Biochemist: The target is a LysR substrate-binding domain-containing protein from Rhodobacterales, possibly just one domain of it. Its sequence is: MGDDRGREPVPLVADGRCLHPCDLRFDQRAGNRRPLNVTTPHIVLYEGWTDELEKWLIEGAVDVVIAYDLGFDQAEDVLPICRLPPHAVIGNDNPLAEQAYVTLEELSEQPYILLEPQRVANFHMAMFDIFAKRPRIVLRSRSSETVRSAVASGLGCSILHMKPFGDRKTDRHPFKRIPIIDDLPFATVVIADMYGADKPKYLFSLINTVRQIFLDAGPAEFSVTVPERMGEVLNVAPR

The starting design is a 70-residue minibinder: MSFDEAFVGLDLAGILDENDEEDVEEFLFILAKIILAVFFGAEDFVTEEELEEIERIYRRLLRNYRRARR

Backbone model:
Amino acid sequence: MGDDRGREPVPLVADGRCLHPCDLRFDQRAGNRRPLNVTTPHIVLYEGWTDELEKWLIEGAVDVVIAYDLGFDQAEDVLPICRLPPHAVIGNDNPLAEQAYVTLEELSEQPYILLEPQRVANFHMAMFDIFAKRPRIVLRSRSSETVRSAVASGLGCSILHMKPFGDRKTDRHPFKRIPIIDDLPFATVVIADMYGADKPKYLFSLINTVRQIFLDAGPAEFSVTVPERMGEVLNVAPR
Amino acid sequence: MSFDEAFVGLDLAGILDENDEEDVEEFLFILAKIILAVFFGAEDFVTEEELEEIERIYRRLLRNYRRARR
């Protein structure tokens, strides 16, 4: 088993210098690692769930967080980037995978794979409470990659929000992403910081650059919903 | 939707302030792509050419910063 994506050593910061060339690595999976072979800044990316990220932000361990807004109550500034509709992920052999869209009622009749961090699980189960019934949970995982793998293996269905940029059009799509037709709440992606109005100029620029990348890609590159709702994805309208 | 990313920079503002706006913008553009690549789990979102370019820009940013520090 290869390295988990996004798991990195914690850097040491000494004397105001944390830059060390050639050691920054992206995640490695299936025995395939992607090291930086050039001298780059020693920029550290931490992975965590909302509670961990909020803690790190408040403690000053990180400068900025990009996350789903599932309760960043203590951040000084929370800036929306996009709103992501929920969509179904369905194994290729499931008859539902042939449909143009599905309902929560249809999904509730399927074995369900629950993405477990409590705020995410609560968000998705509340949808079922309102529009259908809770499905039978056959697997719980904190890893969206495990959820996707379990769906691809035919163990059940699930709900996700983001389609990764660069989703390949090869025959290596192990499952289908299907719009959910029910009128469901979107999950908002935000950038949050503790600087508020006092943030350095480079953070304003970085945040704006992140927003522009989403705008330039267009909503269909990273979201899955019915055509009528596609216009809502980037309708967060901050400057 | 399993992980969130954060940027940690030590005196990055000082380094960027000593450099012209075009270099800073290109640096931040590639940096934003790296952050999003990790957020999405999409390693091919950033090309090898972009990784080489951010290194070249960063070396220039550092040189100018060091020169200003005297």

Where does it sit?

Structural biologist: Its second helix lies against a largely hydrophobic site, formed by the target helix running through Tyr202 to Phe214, strand residues such as Ile43 and Ile66, and the loop bearing Met162 and Phe165. All structures and binding effects here are computed, not measured.

Biochemist: What's the verdict on the binder substitutions Phe7→Tyr + Ala13→Trp + Ala32→Ile?

Structural biologist: Unfavorable, with far weaker predicted binding. Originally, position 7 makes no lasting contact, while the two alanines rest against target Tyr202 and Thr209. Larger side chains may not fit there, but the variant cannot be placed reliably, so the cause is unclear. The starting design remains the current lead.

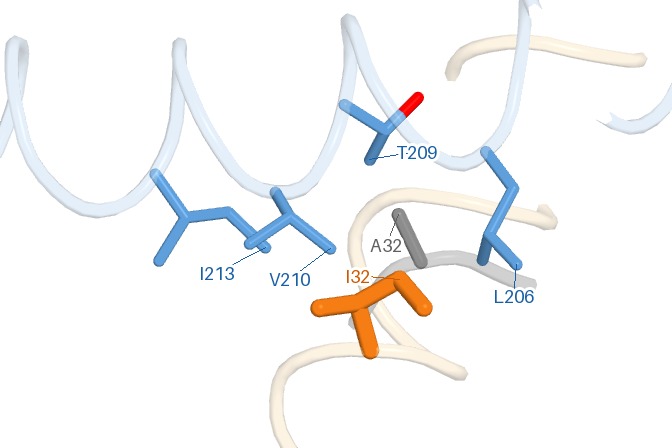
Ala32→Ile near target Leu206, Thr209, Val210 and Ile213, with the old side chain gray, the new one orange and target residues blue. Each close-up shows one of several predicted models, with close polar atoms joined by dashes; the discussion ignores those that don't recur across predictions.

Biochemist: Does Phe29→Tyr + Phe45→Trp give the target a stronger partner than the current lead?

Structural biologist: Yes, a stronger one is predicted, and it becomes the current lead. The pose shifts, but Tyr29, in the second helix, keeps its predecessor's contacts with target Thr209 and Ile213. In the following loop, Trp45 retains target Phe165 and adds Ile213. The broader ring plausibly covers more hydrophobic surface, though either substitution could be responsible.

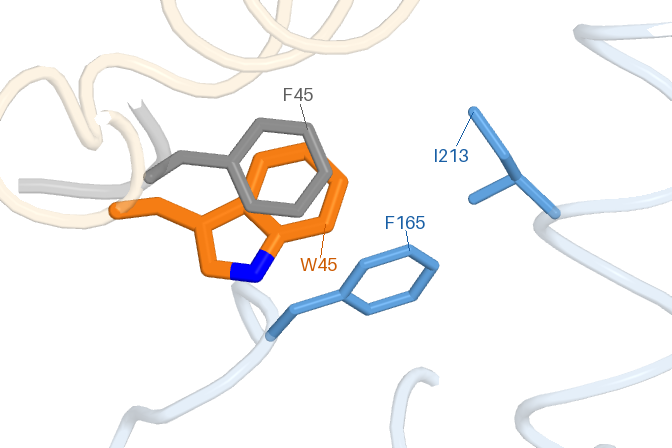
Phe45→Trp beside target Phe165 and Ile213.

Biochemist: Is Asp4→Gly + Glu5→Asp + Phe7→Ala a stronger binder or a weaker one?

Structural biologist: Stronger, by prediction, so all three carry forward into the current lead. None of the old residues holds a steady contact. In the shifted pose, Gly4 grazes target Gly48, Asp5 brushes Tyr46, Glu47 and their neighbors, and Ala7 settles against target Val65. Smaller side chains may let the binder's N-terminal strand approach the target's strands.

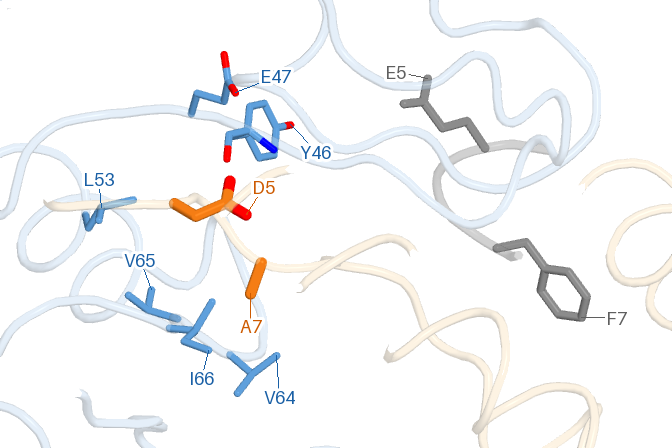
Glu5→Asp and Phe7→Ala near target Tyr46, Glu47 and Val65, with the old binder laid onto the new pose.

Biochemist: Is Ala6→Val worth synthesizing for tighter binding?

Structural biologist: Likely yes: predicted binding improves, making this the current lead. Ala6 only skims target Tyr46, Leu53 and Val64, whereas Val6 forms a backbone hydrogen bond with target Ile66. Binder Val8 and Ala32 also gain contacts with target Val64 and Val210, respectively. Valine favors extended backbones, so it probably steadies the strand for pairing.

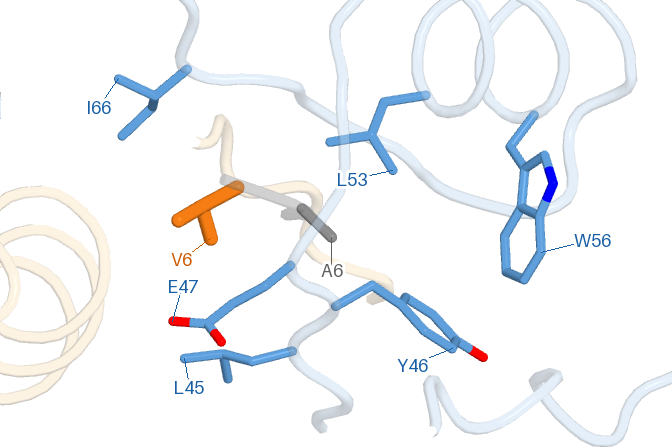
Ala6→Val near target Leu45, Tyr46 and Ile66.

Biochemist: What's the call on Ala7→Val?

Structural biologist: Unfavorable, with weaker predicted binding, so alanine stays. Ala7 pairs its backbone with target Tyr46 and nestles against Leu53 and Val62. Valine keeps all that and adds side-chain contacts with target Tyr46, Trp56 and Val65, yet the pose moves. The extra bulk may crowd a space suited to a methyl group.

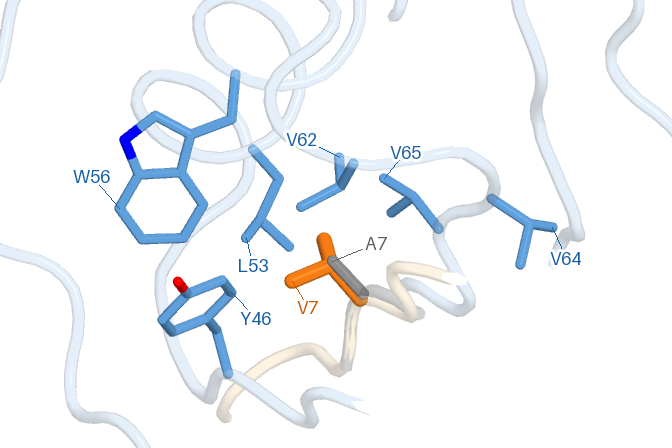
Ala7→Val among target Tyr46, Leu53, Trp56 and Val62.

Biochemist: Would Leu10→Phe + Leu31→Lys + Leu51→Asn make a stronger partner?

Structural biologist: No, a much weaker one is predicted. On the strand, Phe10 keeps leucine's contacts with target Ile43, Asp63 and Tyr202, adding Leu203 and Leu206. In the second helix, Lys31 keeps target Ile43 but loses Leu206. Position 51 stays off the interface. A charge in this greasy patch is a plausible culprit, though a crowded Phe10 or a destabilized third helix could contribute.

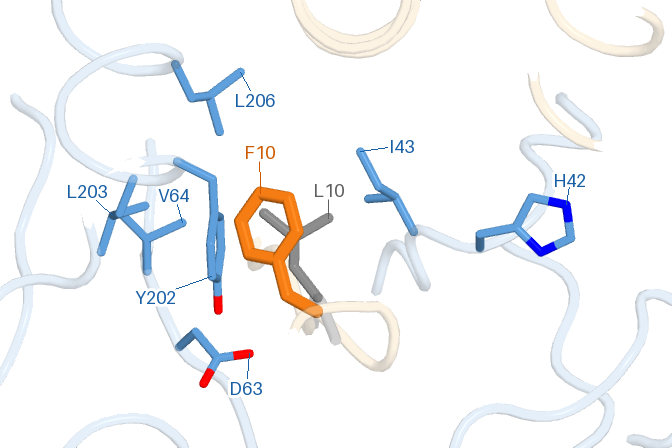
Leu10→Phe near target Ile43, Tyr202, Leu203 and Leu206.

Biochemist: Which describes Phe40→Ser better, stronger or weaker?

Structural biologist: Neither; predicted binding is equivalent, and the current lead stands. At the end of the second helix, Phe40 touches target Met162, Pro164, Phe165 and Phe214. Serine loses Phe214 but hydrogen-bonds to the Phe165 backbone, while binder Leu36 and Ala42 also reach that residue. These gains may offset the missing ring.

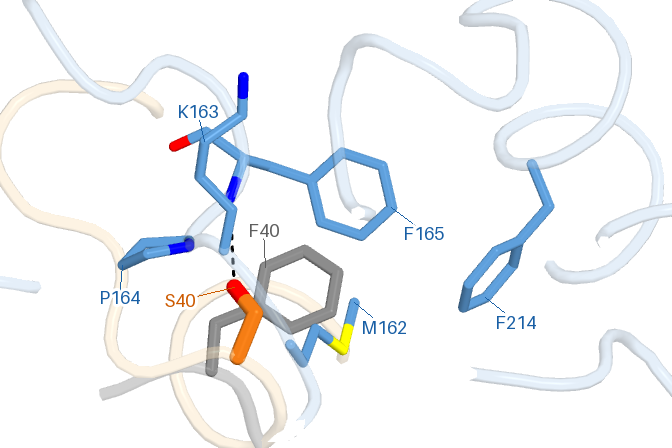
Phe40→Ser near target Met162, Pro164, Phe165 and Phe214.

Biochemist: Is Phe3→Gly worth making?

Structural biologist: Probably not, as modelled binding looks unchanged. Phe3, in the N-terminal loop, lies against target Tyr68, Leu115 and Val120. Glycine gives that up and, in a shifted pose, makes a backbone hydrogen bond to target Glu47. The ring appears dispensable, but I keep it.

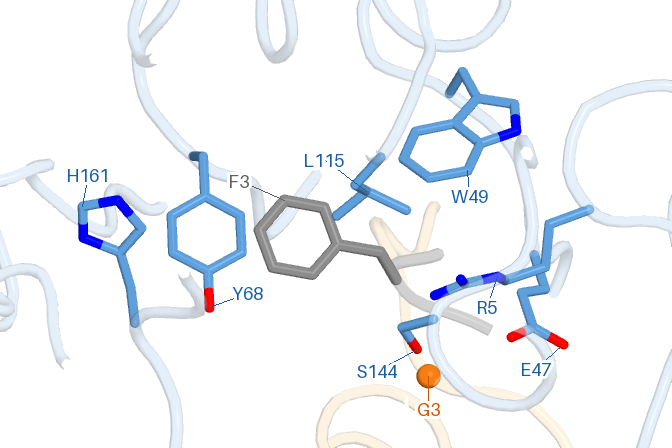
Phe3→Gly near target Glu47, Tyr68 and Leu115.

Biochemist: What's the verdict on Asp11→Leu?

Structural biologist: Unfavorable: predicted binding weakens. Just past the strand, Asp11 shares a backbone hydrogen bond with target His42. Leucine merely brushes that area, and the shifted binder also loses the bond from its Asp5 to the target's Thr50 backbone. Aspartate may favor a loop shape that keeps the strand aligned.

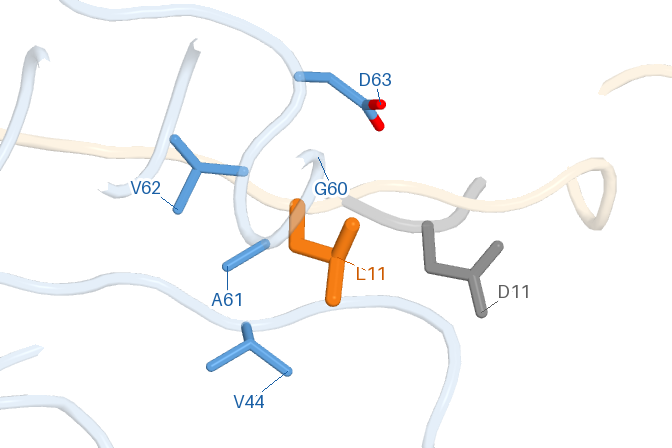
Asp11→Leu near target Val44, Val62 and Asp63, with the old binder laid onto the new pose.

Biochemist: Does Ile35→Val + Leu36→Ile + Leu62→Pro offer a stronger partner?

Structural biologist: No, the prediction is far weaker. In the second helix, Val35 keeps target Ile66 but no longer reaches Leu206. Ile36 retains target Val210, Ile213 and Phe214 and adds Phe165. Those changes look modest, so I suspect proline disrupts the third helix, although position 62 makes no steady target contact.

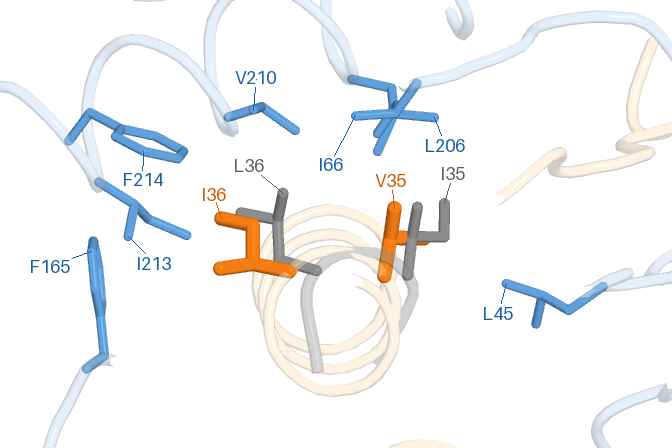
Ile35→Val and Leu36→Ile near target Ile66, Leu206, Val210 and Phe214.

Biochemist: Is Tyr58→Phe stronger or weaker?

Structural biologist: Neither; it is expected to bind equivalently, so tyrosine stays. From the third helix, Tyr58 hydrogen-bonds to target His42, while phenylalanine, lacking the hydroxyl, makes no lasting contact. That bond seems to add little, perhaps because water can replace it.

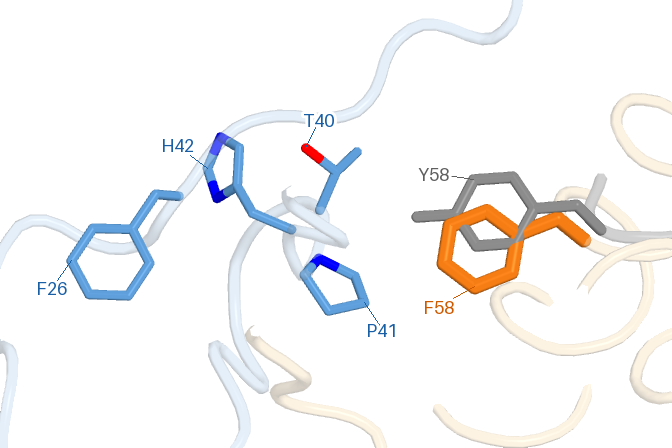
Tyr58→Phe near target Pro41 and His42.

Biochemist: Should I synthesize Lys33→Pro?

Structural biologist: No, it is predicted to bind far worse. Lys33 only grazes target Ile213, and proline sits more firmly against it. But proline lacks the amide hydrogen needed mid-helix and probably distorts the second helix. Despite a new salt bridge from binder Asp44 to target Arg172, the shifted binder loses its contact with target Leu53 and its backbone bond to His42.

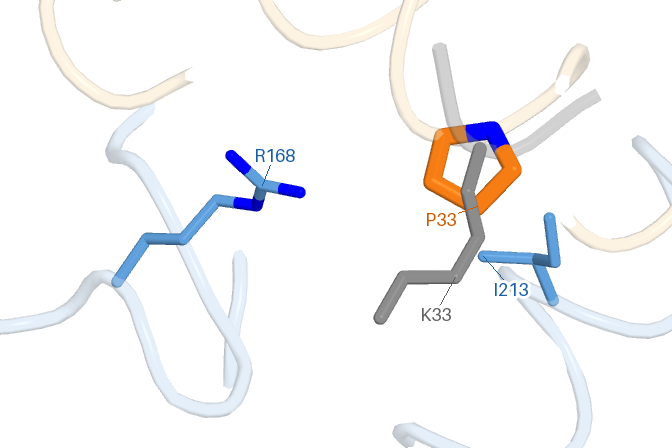
Lys33→Pro near target Arg168 and Ile213.

Biochemist: What's the call on Leu12→Gly + Phe40→Ser?

Structural biologist: Indifferent, with no real predicted change, so neither is kept. Serine again trades target Phe214 for a bond to the Phe165 backbone. Gly12, in a loop, gives up target Tyr202, but binder Leu28 picks it up as the pose shifts. Since Ser40 alone is neutral, Leu12 also appears dispensable.

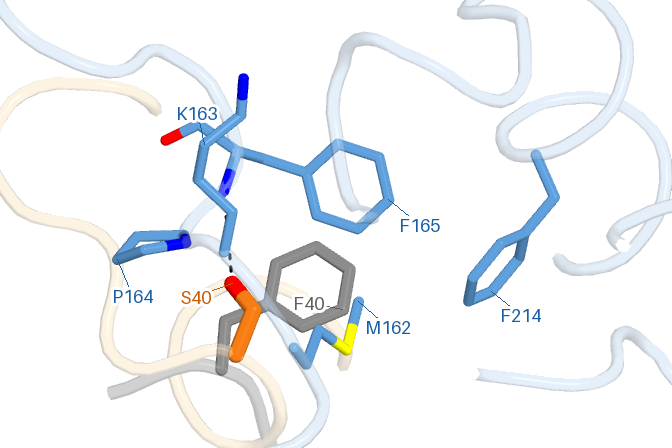
Phe40→Ser beside target Met162, Phe165 and Phe214.

Biochemist: Would Ser2→Leu + Ile34→Thr + Phe40→Arg give a stronger partner?

Structural biologist: No, a weaker one is predicted. Positions 2 and 34 make only glancing contacts before and after, including target Ser144 and Leu45, respectively. Arg40 keeps just Met162 of the ring's target partners and lacks serine's hydrogen bond. A long, charged side chain may fit poorly there, though threonine could also weaken the helix.

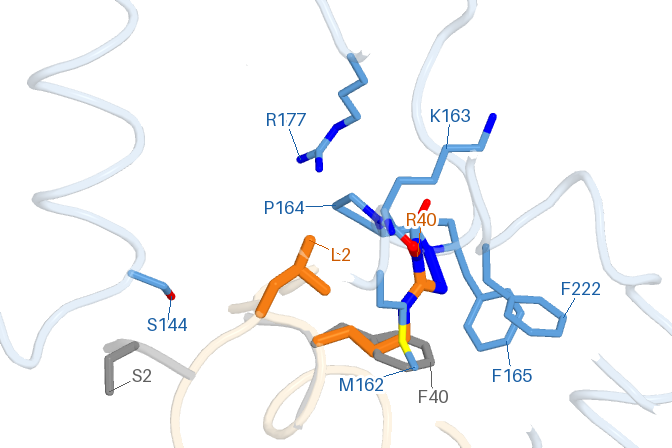
Ser2→Leu and Phe40→Arg near target Ser144, Met162 and Phe165.

Biochemist: Is Phe40→Asn stronger or weaker?

Structural biologist: Neither; computed binding is equivalent, and Phe40 stays. Asparagine loses target Phe214 but keeps Met162, Pro164 and Phe165 and hydrogen-bonds to the Lys163 backbone. As with serine, a compact polar group seems able to substitute by engaging this target loop's backbone.

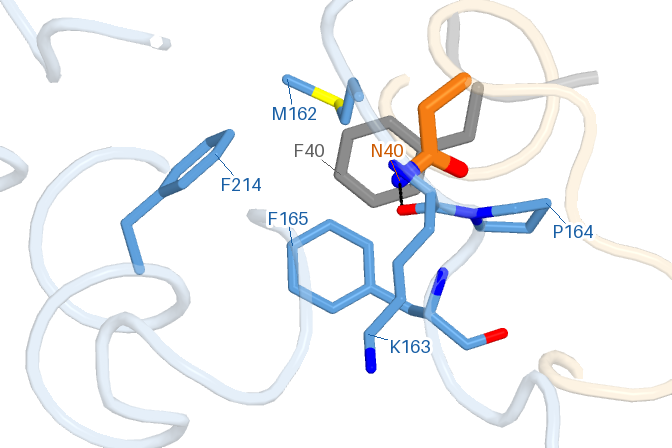
Phe40→Asn near target Met162, Lys163 and Phe165.

Biochemist: Is Asp5→Leu + Tyr29→Trp + Glu55→Ile worth making?

Structural biologist: No, predicted binding is worse. In the current lead, Asp5 hydrogen-bonds with target Gly48, Thr50 and Tyr68. Leucine instead leans on target Leu53 and Val65, and binder residues 6 and 7 lose their backbone pairing. Trp29 adds target Gln212, and Ile55 just brushes target Arg17. Losing a polar anchor for the strand is the likeliest explanation, though it isn't isolated.

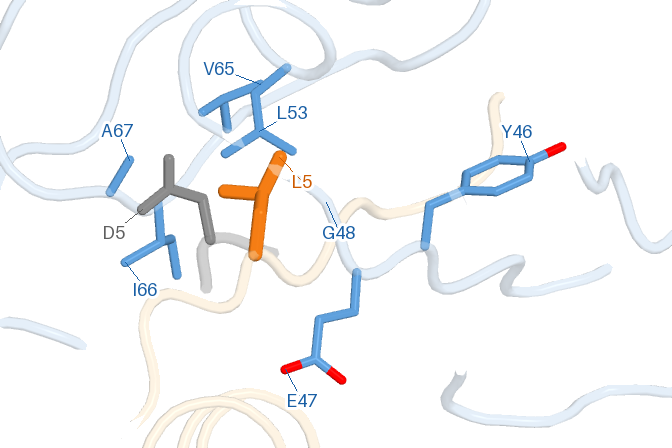
Asp5→Leu near target Gly48, Leu53, Val65 and Ala67.

Biochemist: What's the verdict on Phe27→Tyr + Phe39→Gly + Asp44→Thr?

Structural biologist: Unfavorable, with far weaker predicted binding. Phe39, in the second helix, sits among target Ile66, Tyr68, Met162 and Val189, and glycine holds none of them. Position 27 swaps target Ile43 for a hydrogen bond to His42, loop position 44 loses target Lys169, and binder Asp5 loses its bonds to Gly48 and Thr50. Removing the Phe39 ring probably matters most, but the three effects can't be separated.

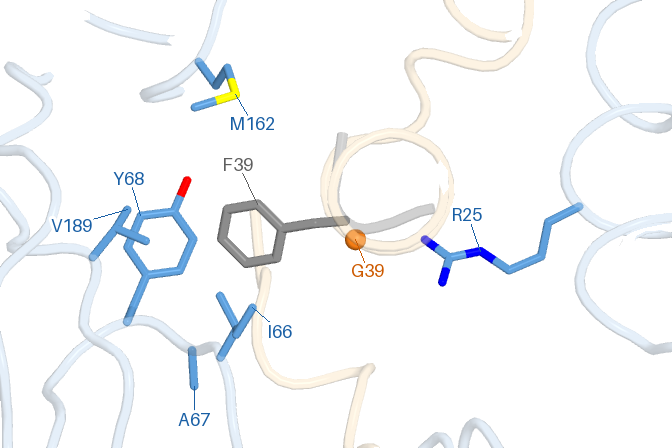
Phe39→Gly near target Ile66, Tyr68, Met162 and Val189.

Biochemist: Which design is best overall?

Structural biologist: The one carrying Asp4→Gly + Glu5→Asp + Ala6→Val + Phe7→Ala + Phe29→Tyr + Phe45→Trp. It has a confidently modelled interface and is predicted to bind far better than the start. Its sequence is: MSFGDVAVGLDLAGILDENDEEDVEEFLYILAKIILAVFFGAEDWVTEEELEEIERIYRRLLRNYRRARR

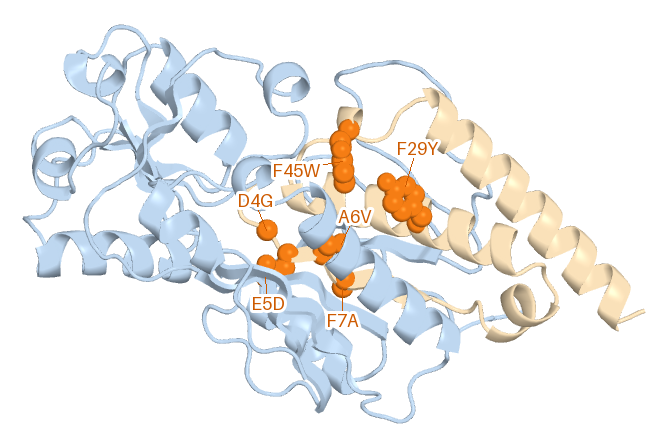
The final complex, with the target pale blue, the binder pale orange and side chains that differ from the start as orange spheres.

Biochemist: So what does this target want from a binder?

Structural biologist: The predictions favor a paired strand alongside a hydrophobic helix. Binder residues 5 to 11 form backbone bonds with the target's His42–Gly48 and Asp63–Ile66 stretches, apparently best with a short polar aspartate at 5, strand-forming valine at 6, small alanine at 7 and aspartate at 11.

On the helix, they favor aliphatic Leu31, Ile35 and Leu36 against target Leu206, Val210 and their neighbors, aromatic Phe39 by target Tyr68 and Met162, and Tyr29 with loop residue Trp45 around target Ile213, though these preferences come from combined substitutions. Binder positions 3, 12 and 58 look forgiving, and 40 accepts phenylalanine, serine or asparagine.

They argue against helix prolines, extra bulk at 7 and leucine at 11, and less certainly against leucine at 5, positive charge at 31 or 40, and glycine at 39. More contacts alone do not ensure tighter predicted binding.